# Antibody Fv design against ribosomal protein bS20

Arginine is the signature residue of this site, recurring along its helices and giving the surface a strong positive charge. The target is small ribosomal subunit protein bS20 from Chloroflexota, or possibly one domain of it. All structures and binding effects described here are calculated, and none is measured.

Target sequence: MPNTKKNPSALKVERRDARKAIYRGIVRSSTRTEIKKVRSLIAAGKLTEAEEALRPALSALDKAAEKGVIHKNNAARRKSRLVAALSKAKELS

Starting Fv: VH: EVKLVESGGGLVQPGGSRKLSCAASGFTISYSEMAWVRQAPGKGPEWVAFILGVGDSKYYADTVTGRFTISRENAKNTLYLEMSSLRSEDTAMYYCAREVDWDLNDEYKVYWGQGTSVTVSS VL: DVVMTQTPLSLPVSLGDQASISCRSSQSLLDIDDDNSLHWYLQKPGQSPKLLIYKASNRASGVPDRFSGSGSGTDFTLKISRVEAEDLGVYFCSQDYIVPYTFGGGTKLEIK

Structure prediction before any mutation:
């Protein structure tokens, strides 16, 4: 059964799904950036800067979980690992 | 050198209880993600209990939920697994494990103890 | 819980053969940092599992380059280019993307 033309409702759904995918991609990318910033500052020994970067990274993880972009248990795992990494670095400095 | 030493295993009757210990050295347990892994004879390993490095959030496999409790005592640098309502299917070697997601070299590592045996039998 | 399905369950080989082991997860393991939270272990009789490959494709320290991992998302493969006697044992995939972490059912690599 050939159907080369979509009805208006099907086209609306396709556009909505595309916007959601772009939005989820932006949330993932920005969250990744915040995490990498903290990790890079710790590796460089810039612990005061790492502390300043930590709160935005934790917030980004919470927001990503709240929006369903990542699972809440993944967010919990990543937050715990970031805080632990900074705490360990501060003890060793 | 990171070292994990389990103890507290042995023979237990069905319905009984047992508390396992894992003495850690070479690192501070208070910041570490820690777990218990068990392996029944002739079977694959199973992650059974987890405690996150910060915040002490605890997670359990469905097979042990409500019966096992993971905890740590930071002053003694020791991880615990309290097991209750034990069943024959809980018979296994129990390993303490430490997971490190990143270090300064961005390397993933897992450290294992040598295990302590728990046998649940009449 | 994330279900990890390994195939085959048993893989008979001759020494020098190429071996390939598959692991499929019930959901994507691609983490927010673009790493796949999928790891491979080898367990020999009487020993705890030892890490071979972490984050799908990175060899752990001391692991020979004949071991390689690939895949992303839900489908992962471990390959051994030339099987040696020391490679025999049971291979497990494991995910640490979501607690509780889970293992695959294992693949026994054994002599034909």

Fv residues are labelled heavy or light and numbered sequentially along each chain. Each mutant is built on and compared with the reference, the best design up to that point. The first reference is the starting Fv, whose position on the target is uncertain.

## Heavy L52N

Heavy L52N, in CDR-H2, is predicted to weaken binding. A small polar amide replaces a hydrophobic side chain, but neither version docks reliably, so no contact can be blamed.

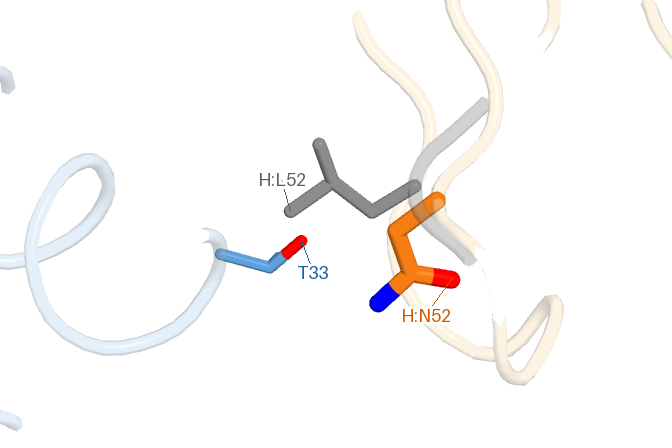
Heavy L52N near target T33, with the old binder overlaid on the new pose, the old side chain gray, the new one orange and target residues blue. Here and below, any dashes link polar atoms that lie close in one sampled model; the text follows the consensus of the predictions, so the two can differ.

## Light I32R

Light I32R, in CDR-L1, is a predicted loss. Extra positive charge may be unwelcome on so basic a target, although the placement is too uncertain, before and after, to test that idea.

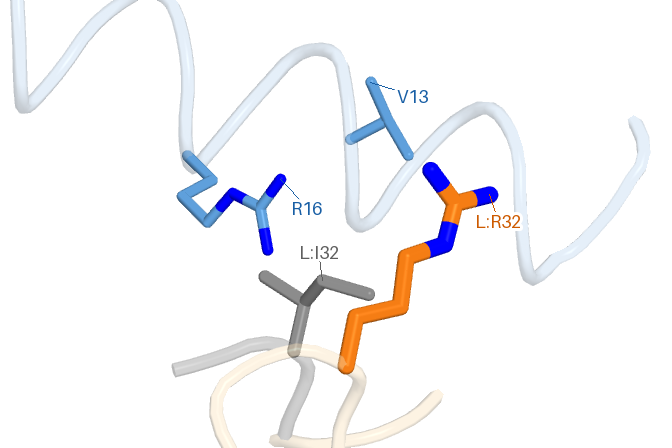
Light I32R near target V13 and R16, with the old binder overlaid on the new pose.

## Heavy L52Y

Heavy L52Y is inferior by the score, and the Fv still has no dependable placement. Neither an aromatic ring nor an amide improves on leucine, which stays.

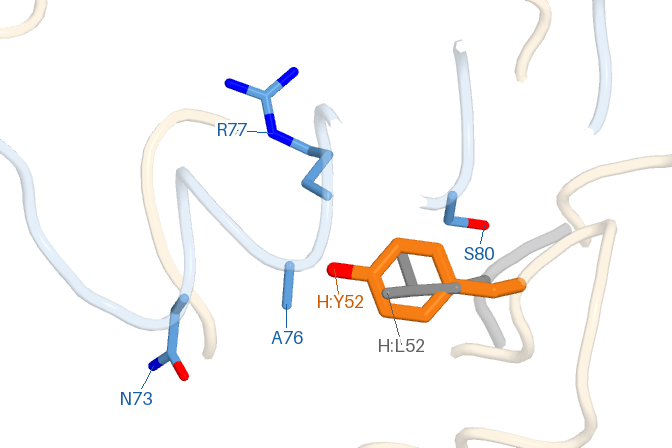
Heavy L52Y with target N73, A76, R77 and S80.

## Light I32E

With light I32E, predicted affinity falls, and the pose remains unresolved. Since both charges fare worse than isoleucine, losing the hydrophobic side chain is a likelier cause than the sign of the charge.

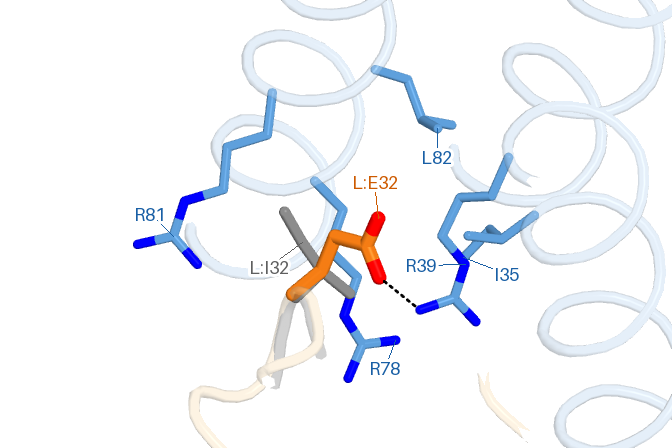
Light I32E near target I35, R39, R78, R81 and L82, with the old binder overlaid on the new pose.

## Heavy G53A

Heavy G53A, in CDR-H2, is predicted to strengthen binding. The Fv now has a credible pose, in which the alanine makes a backbone hydrogen bond with target S80. Alanine allows fewer backbone conformations than glycine, so it may steady the loop in a shape that fits the helix. This mutant becomes the reference.

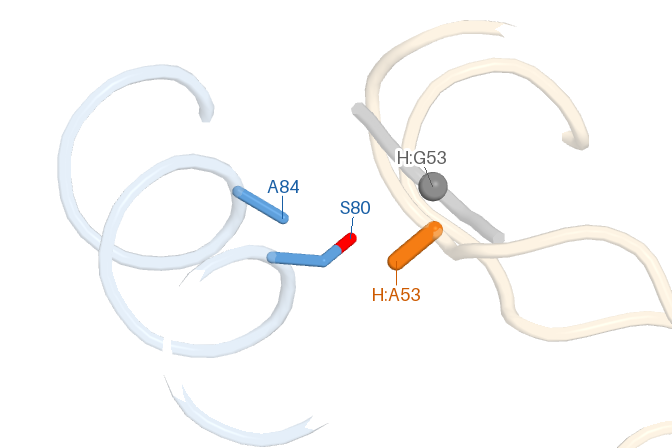
Heavy G53A with target S80 and A84.

## Heavy Y31F

Heavy Y31F, in CDR-H1, is predicted to be harmless. Tyrosine lies against target A84, S87, K88 and E91, whereas phenylalanine keeps only S87 and E91. Elsewhere, heavy E99 gains a salt bridge to target R81 and heavy W102 meets target I42, which may offset the smaller footprint. With no net benefit, tyrosine stays.

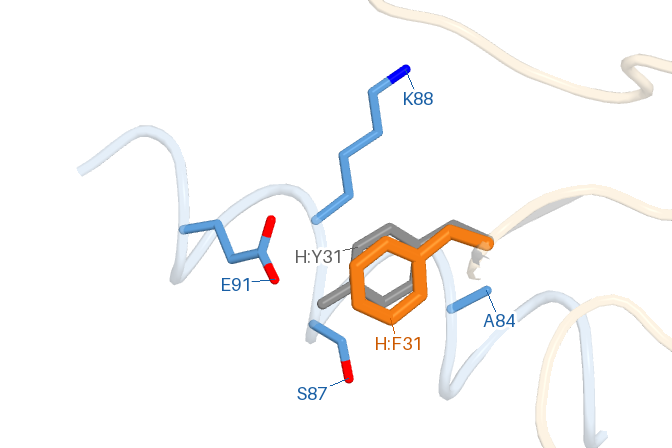
Heavy Y31F with target A84, S87, K88 and E91.

## Light D96E

Light D96E, in CDR-L3, is a predicted gain and is carried forward. Aspartate makes a salt bridge and a backbone hydrogen bond with target R77, while the longer glutamate only grazes that residue. The negative charge is preserved, but these contacts do not explain the improvement.

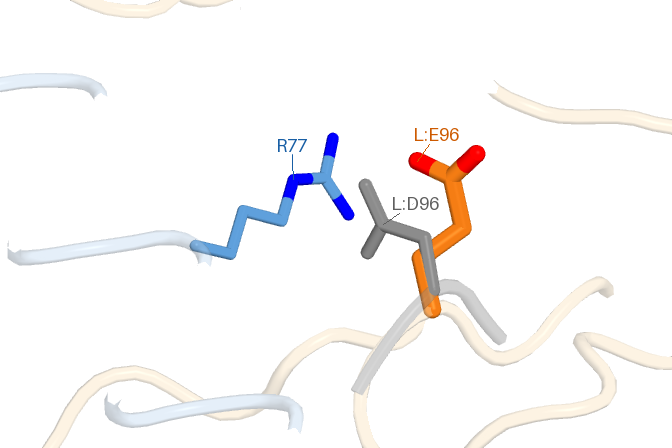
Light D96E with target R77.

## Light D33Y/Y97Q

Light D33Y/Y97Q is predicted to weaken binding severely. In CDR-L1, position 33 trades a salt bridge to target R78 for ring contacts with target R32, I35 and R78. In CDR-L3, position 97 trades packing against target N74 for hydrogen bonds to it, one involving backbone.

Neighboring contacts also disappear: heavy F50 with target R77, light I32 with target R78, and the hydrogen bond from light D31 to target N74. The pair may disturb how the loops sit, but the damage cannot be assigned to either substitution.

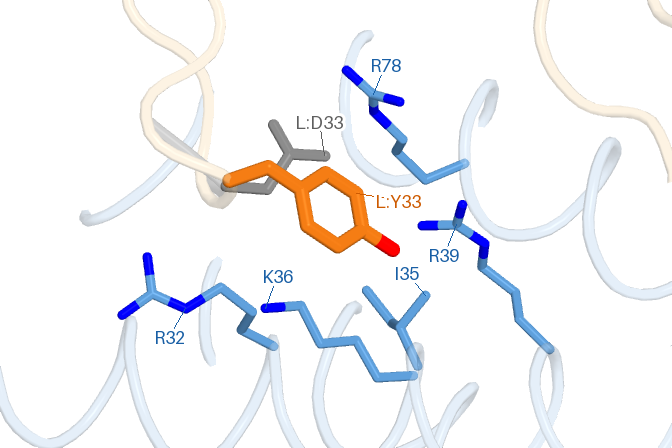
Light D33Y with target R32, I35, K36, R39 and R78.

## Heavy E99Q

Heavy E99Q, in CDR-H3, is predicted to be harmful. Glutamate forms a salt bridge with target R77, while glutamine, similar in size but neutral, finds no lasting partner. R77 also loses its salt bridge to heavy E33 and its hydrogen bond to light Y101, gaining bonds to light D31 and the light Y97 backbone instead. The charge at heavy 99 appears to organize the network around this arginine.

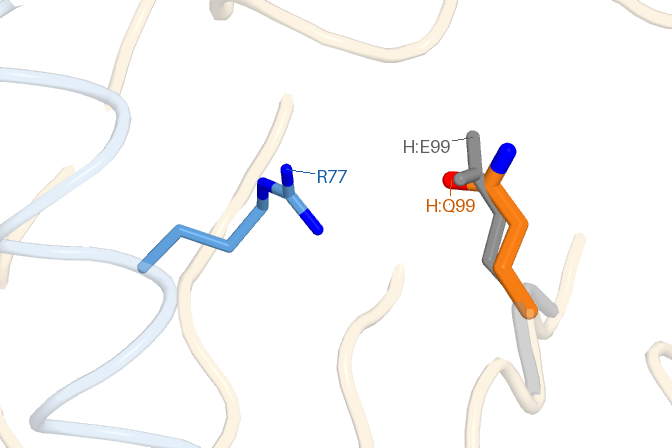
Heavy E99Q with target R77.

## Light D33M

Predicted affinity rises with light D33M, which becomes the reference. The salt bridge to target R78 goes, as does the hydrogen bond between light D31 and target N74. In exchange, methionine rests against target R32, I35, K36 and R78.

Arginine and lysine have hydrocarbon stems, which together with I35 offer a nonpolar surface that probably suits a flexible methionine. Tyrosine reaches much of the same patch, but its accompanying substitution prevents a direct comparison.

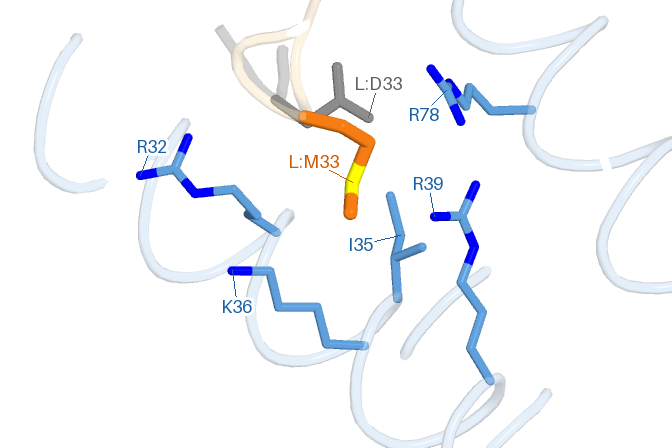
Light D33M with target R32, I35, K36, R39 and R78.

## Light Y97L

Light Y97L leaves predicted affinity about level and is not kept. Leucine only brushes target N74, which tyrosine lies against, and light M33 loses contact with target R78. The ring seems dispensable in this background.

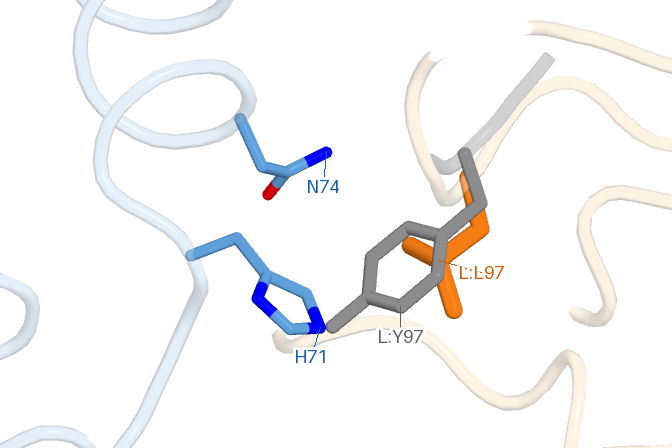
Light Y97L with target H71 and N74.

## Heavy Y31S/light Y101N

Heavy Y31S/light Y101N is neutral by the score. Serine retains just a slight contact with target A84, giving up tyrosine's packing along A84, S87, K88 and E91 and its hydrogen bond to E91. In CDR-L3, asparagine keeps the hydrogen bond to target R77 but not the packing.

Heavy E33, heavy F50 and light M33 lose packing against target R81, R77 and R78, respectively. Meanwhile, heavy E99 and light E96 gain salt bridges to target R81, and light Y97 gains a backbone hydrogen bond with target N74. These changes may cancel out, and the reference is unchanged.

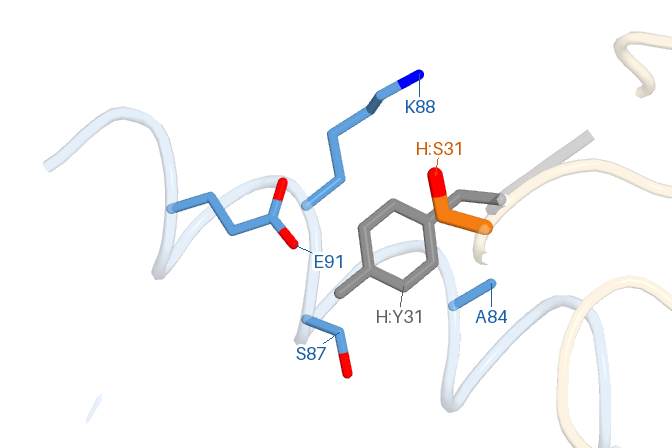
Heavy Y31S with target A84, S87, K88 and E91.

## Heavy D103E

Heavy D103E, in CDR-H3, makes little predicted difference. Aspartate has no persistent contact, whereas glutamate reaches target R39 and forms a salt bridge with target R78. Heavy W102 loses contact with target A85, possibly offsetting the new pairing. Aspartate stays.

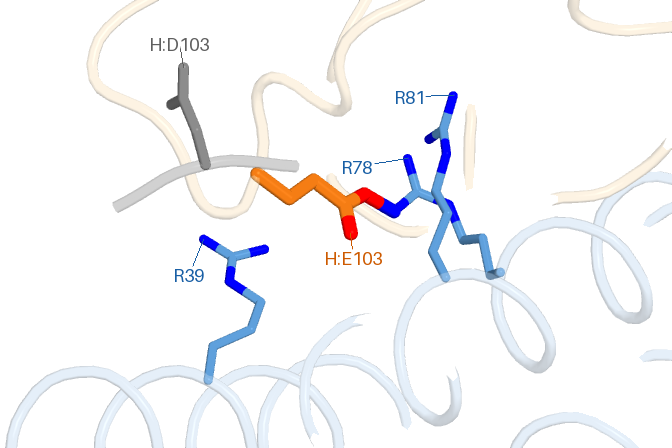
Heavy D103E near target R39, R78 and R81, with the old binder overlaid on the new pose.

## Light D35E

Light D35E, in CDR-L1, is predicted to be harmless but brings no gain, and is set aside. The extra methylene turns a marginal contact with target R78 into a salt bridge, while heavy W102 and L104 lose target A85 and A43, respectively. Again, a new salt bridge to R78 comes with lost hydrophobic packing.

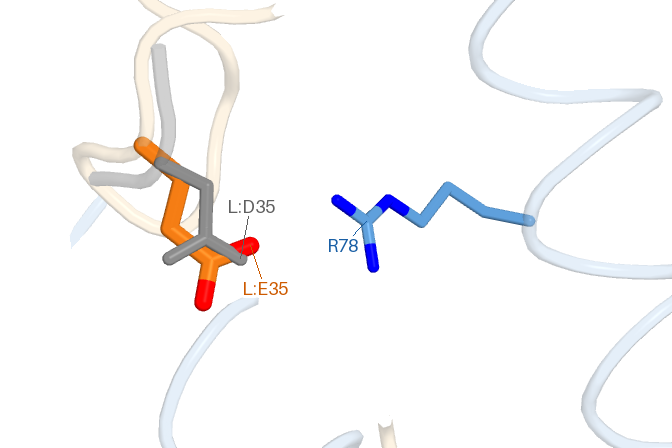
Light D35E with target R78.

## Light I32T

Light I32T is a large predicted loss. Isoleucine sits against target R28, T31 and I70 and makes a backbone hydrogen bond with target R32. Threonine touches target R28, V69 and I70, and the backbone bond moves to R28.

The effects reach the other chain, where heavy V54, W102 and L104 lose target S80, A85 and A43, respectively. Together with the arginine and glutamate results, this suggests that a hydrophobic side chain here helps seat the whole Fv.

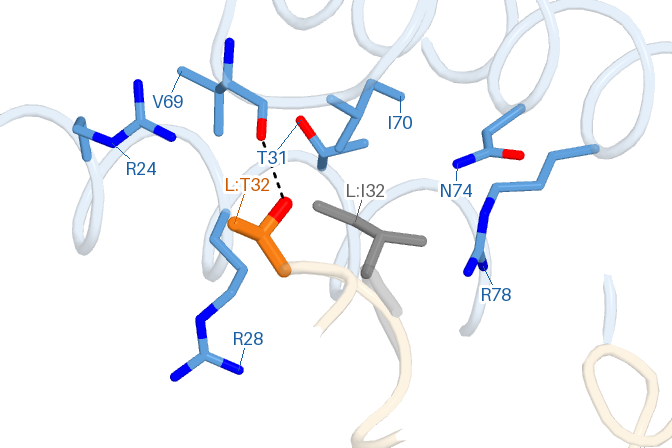
Light I32T with target R24, R28, T31, V69, I70, N74 and R78.

## Heavy G55T/light Y101D

Heavy G55T/light Y101D is superior by the score and becomes the reference. In CDR-H2, threonine just reaches target S80, where glycine has no stable contact. Aspartate replaces tyrosine's hydrogen bond and packing at target R77 with a salt bridge.

Light E96 gains a salt bridge to target R81, and light Y97 gains hydrogen bonds with the target H71 backbone and with N74. Heavy Y31, E33 and F50 lose packing against target A84, R81 and R77, respectively. Better charge pairing and a stiffer CDR-H2 are both plausible causes, and neither substitution is tested alone.

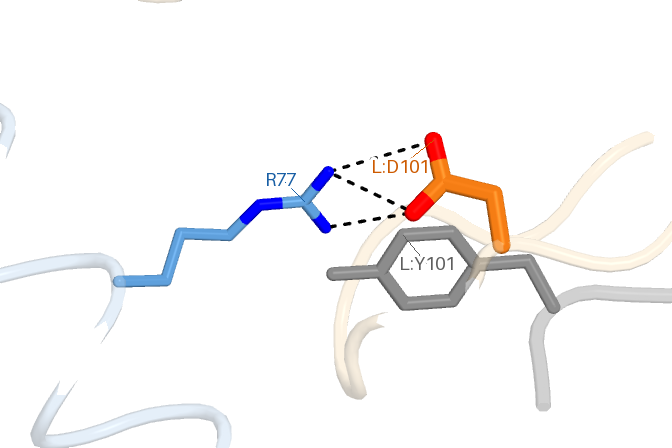
Light Y101D with target R77.

## Light V99L

Light V99L, in CDR-L3, has essentially no predicted effect. Both residues make a backbone hydrogen bond with target N73 and lie against target R77, though leucine loses the packing with N73. The backbone bond may matter more than side-chain shape here. Valine stays.

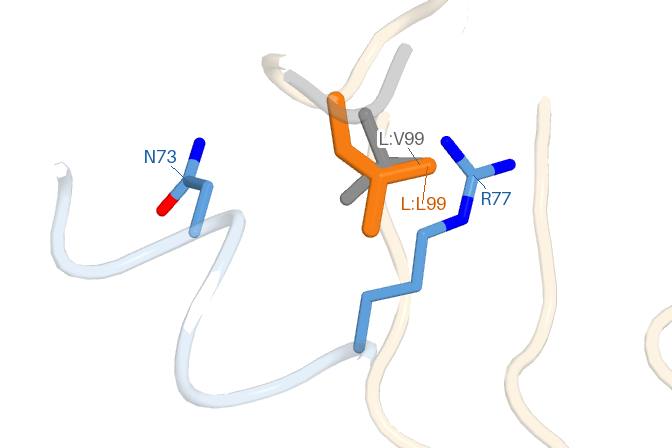
Light V99L with target N73 and R77.

## The resulting design

The best design overall carries heavy G53A/G55T and light D33M/D96E/Y101D. It is predicted to bind far better than the starting Fv, and its interface is modelled with confidence.

Final Fv: VH: EVKLVESGGGLVQPGGSRKLSCAASGFTISYSEMAWVRQAPGKGPEWVAFILAVTDSKYYADTVTGRFTISRENAKNTLYLEMSSLRSEDTAMYYCAREVDWDLNDEYKVYWGQGTSVTVSS VL: DVVMTQTPLSLPVSLGDQASISCRSSQSLLDIMDDNSLHWYLQKPGQSPKLLIYKASNRASGVPDRFSGSGSGTDFTLKISRVEAEDLGVYFCSQEYIVPDTFGGGTKLEIK

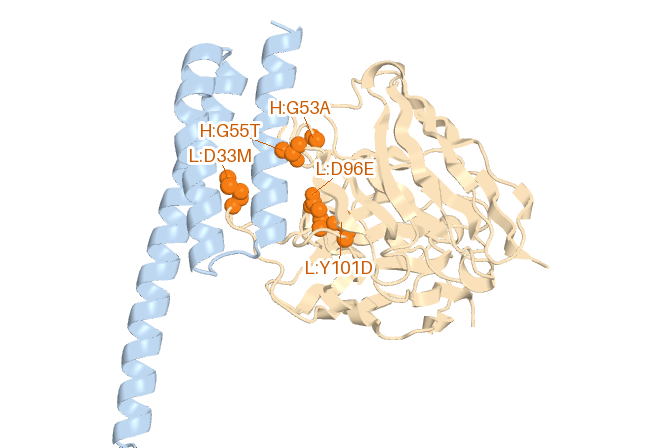
The whole final complex, with the target pale blue, the binder pale orange and side chains that differ from the start shown as orange spheres.

## What this target wants from a binder

The predictions favor acidic side chains around target R77 and R81. Heavy E33 pairs with both, heavy E99 and light D101 with R77, and light E96 with R81. Heavy D101 bridges target R78 and R81, light D31 pairs with target R78, and light D34 with target R28 and R32. Among these, the charge at heavy 99 has the most direct support.

They also favor hydrophobic residues in CDR-L1: isoleucine at light 32 against target R28, T31 and I70, and methionine at light 33 across target R32, I35 and K36. In CDR-H2, leucine at heavy 52 covers target A76 and S80, alanine at heavy 53 makes a backbone bond with S80, and heavy V54 meets target V83 and A84. Heavy W102 and L104 add packing at target R39 and A43, while light 97 to 99 hold target H71, N73 and N74 through packing and backbone hydrogen bonds. Heavy 31, light 97 and light 99 tolerate some side-chain change.

The predictions argue against polar or charged residues at light 32, asparagine or tyrosine at heavy 52, neutralizing heavy E99, and combining light D33Y/Y97Q. Even on this basic surface, an extra salt bridge is no guarantee of a predicted gain, particularly when hydrophobic packing is lost with it.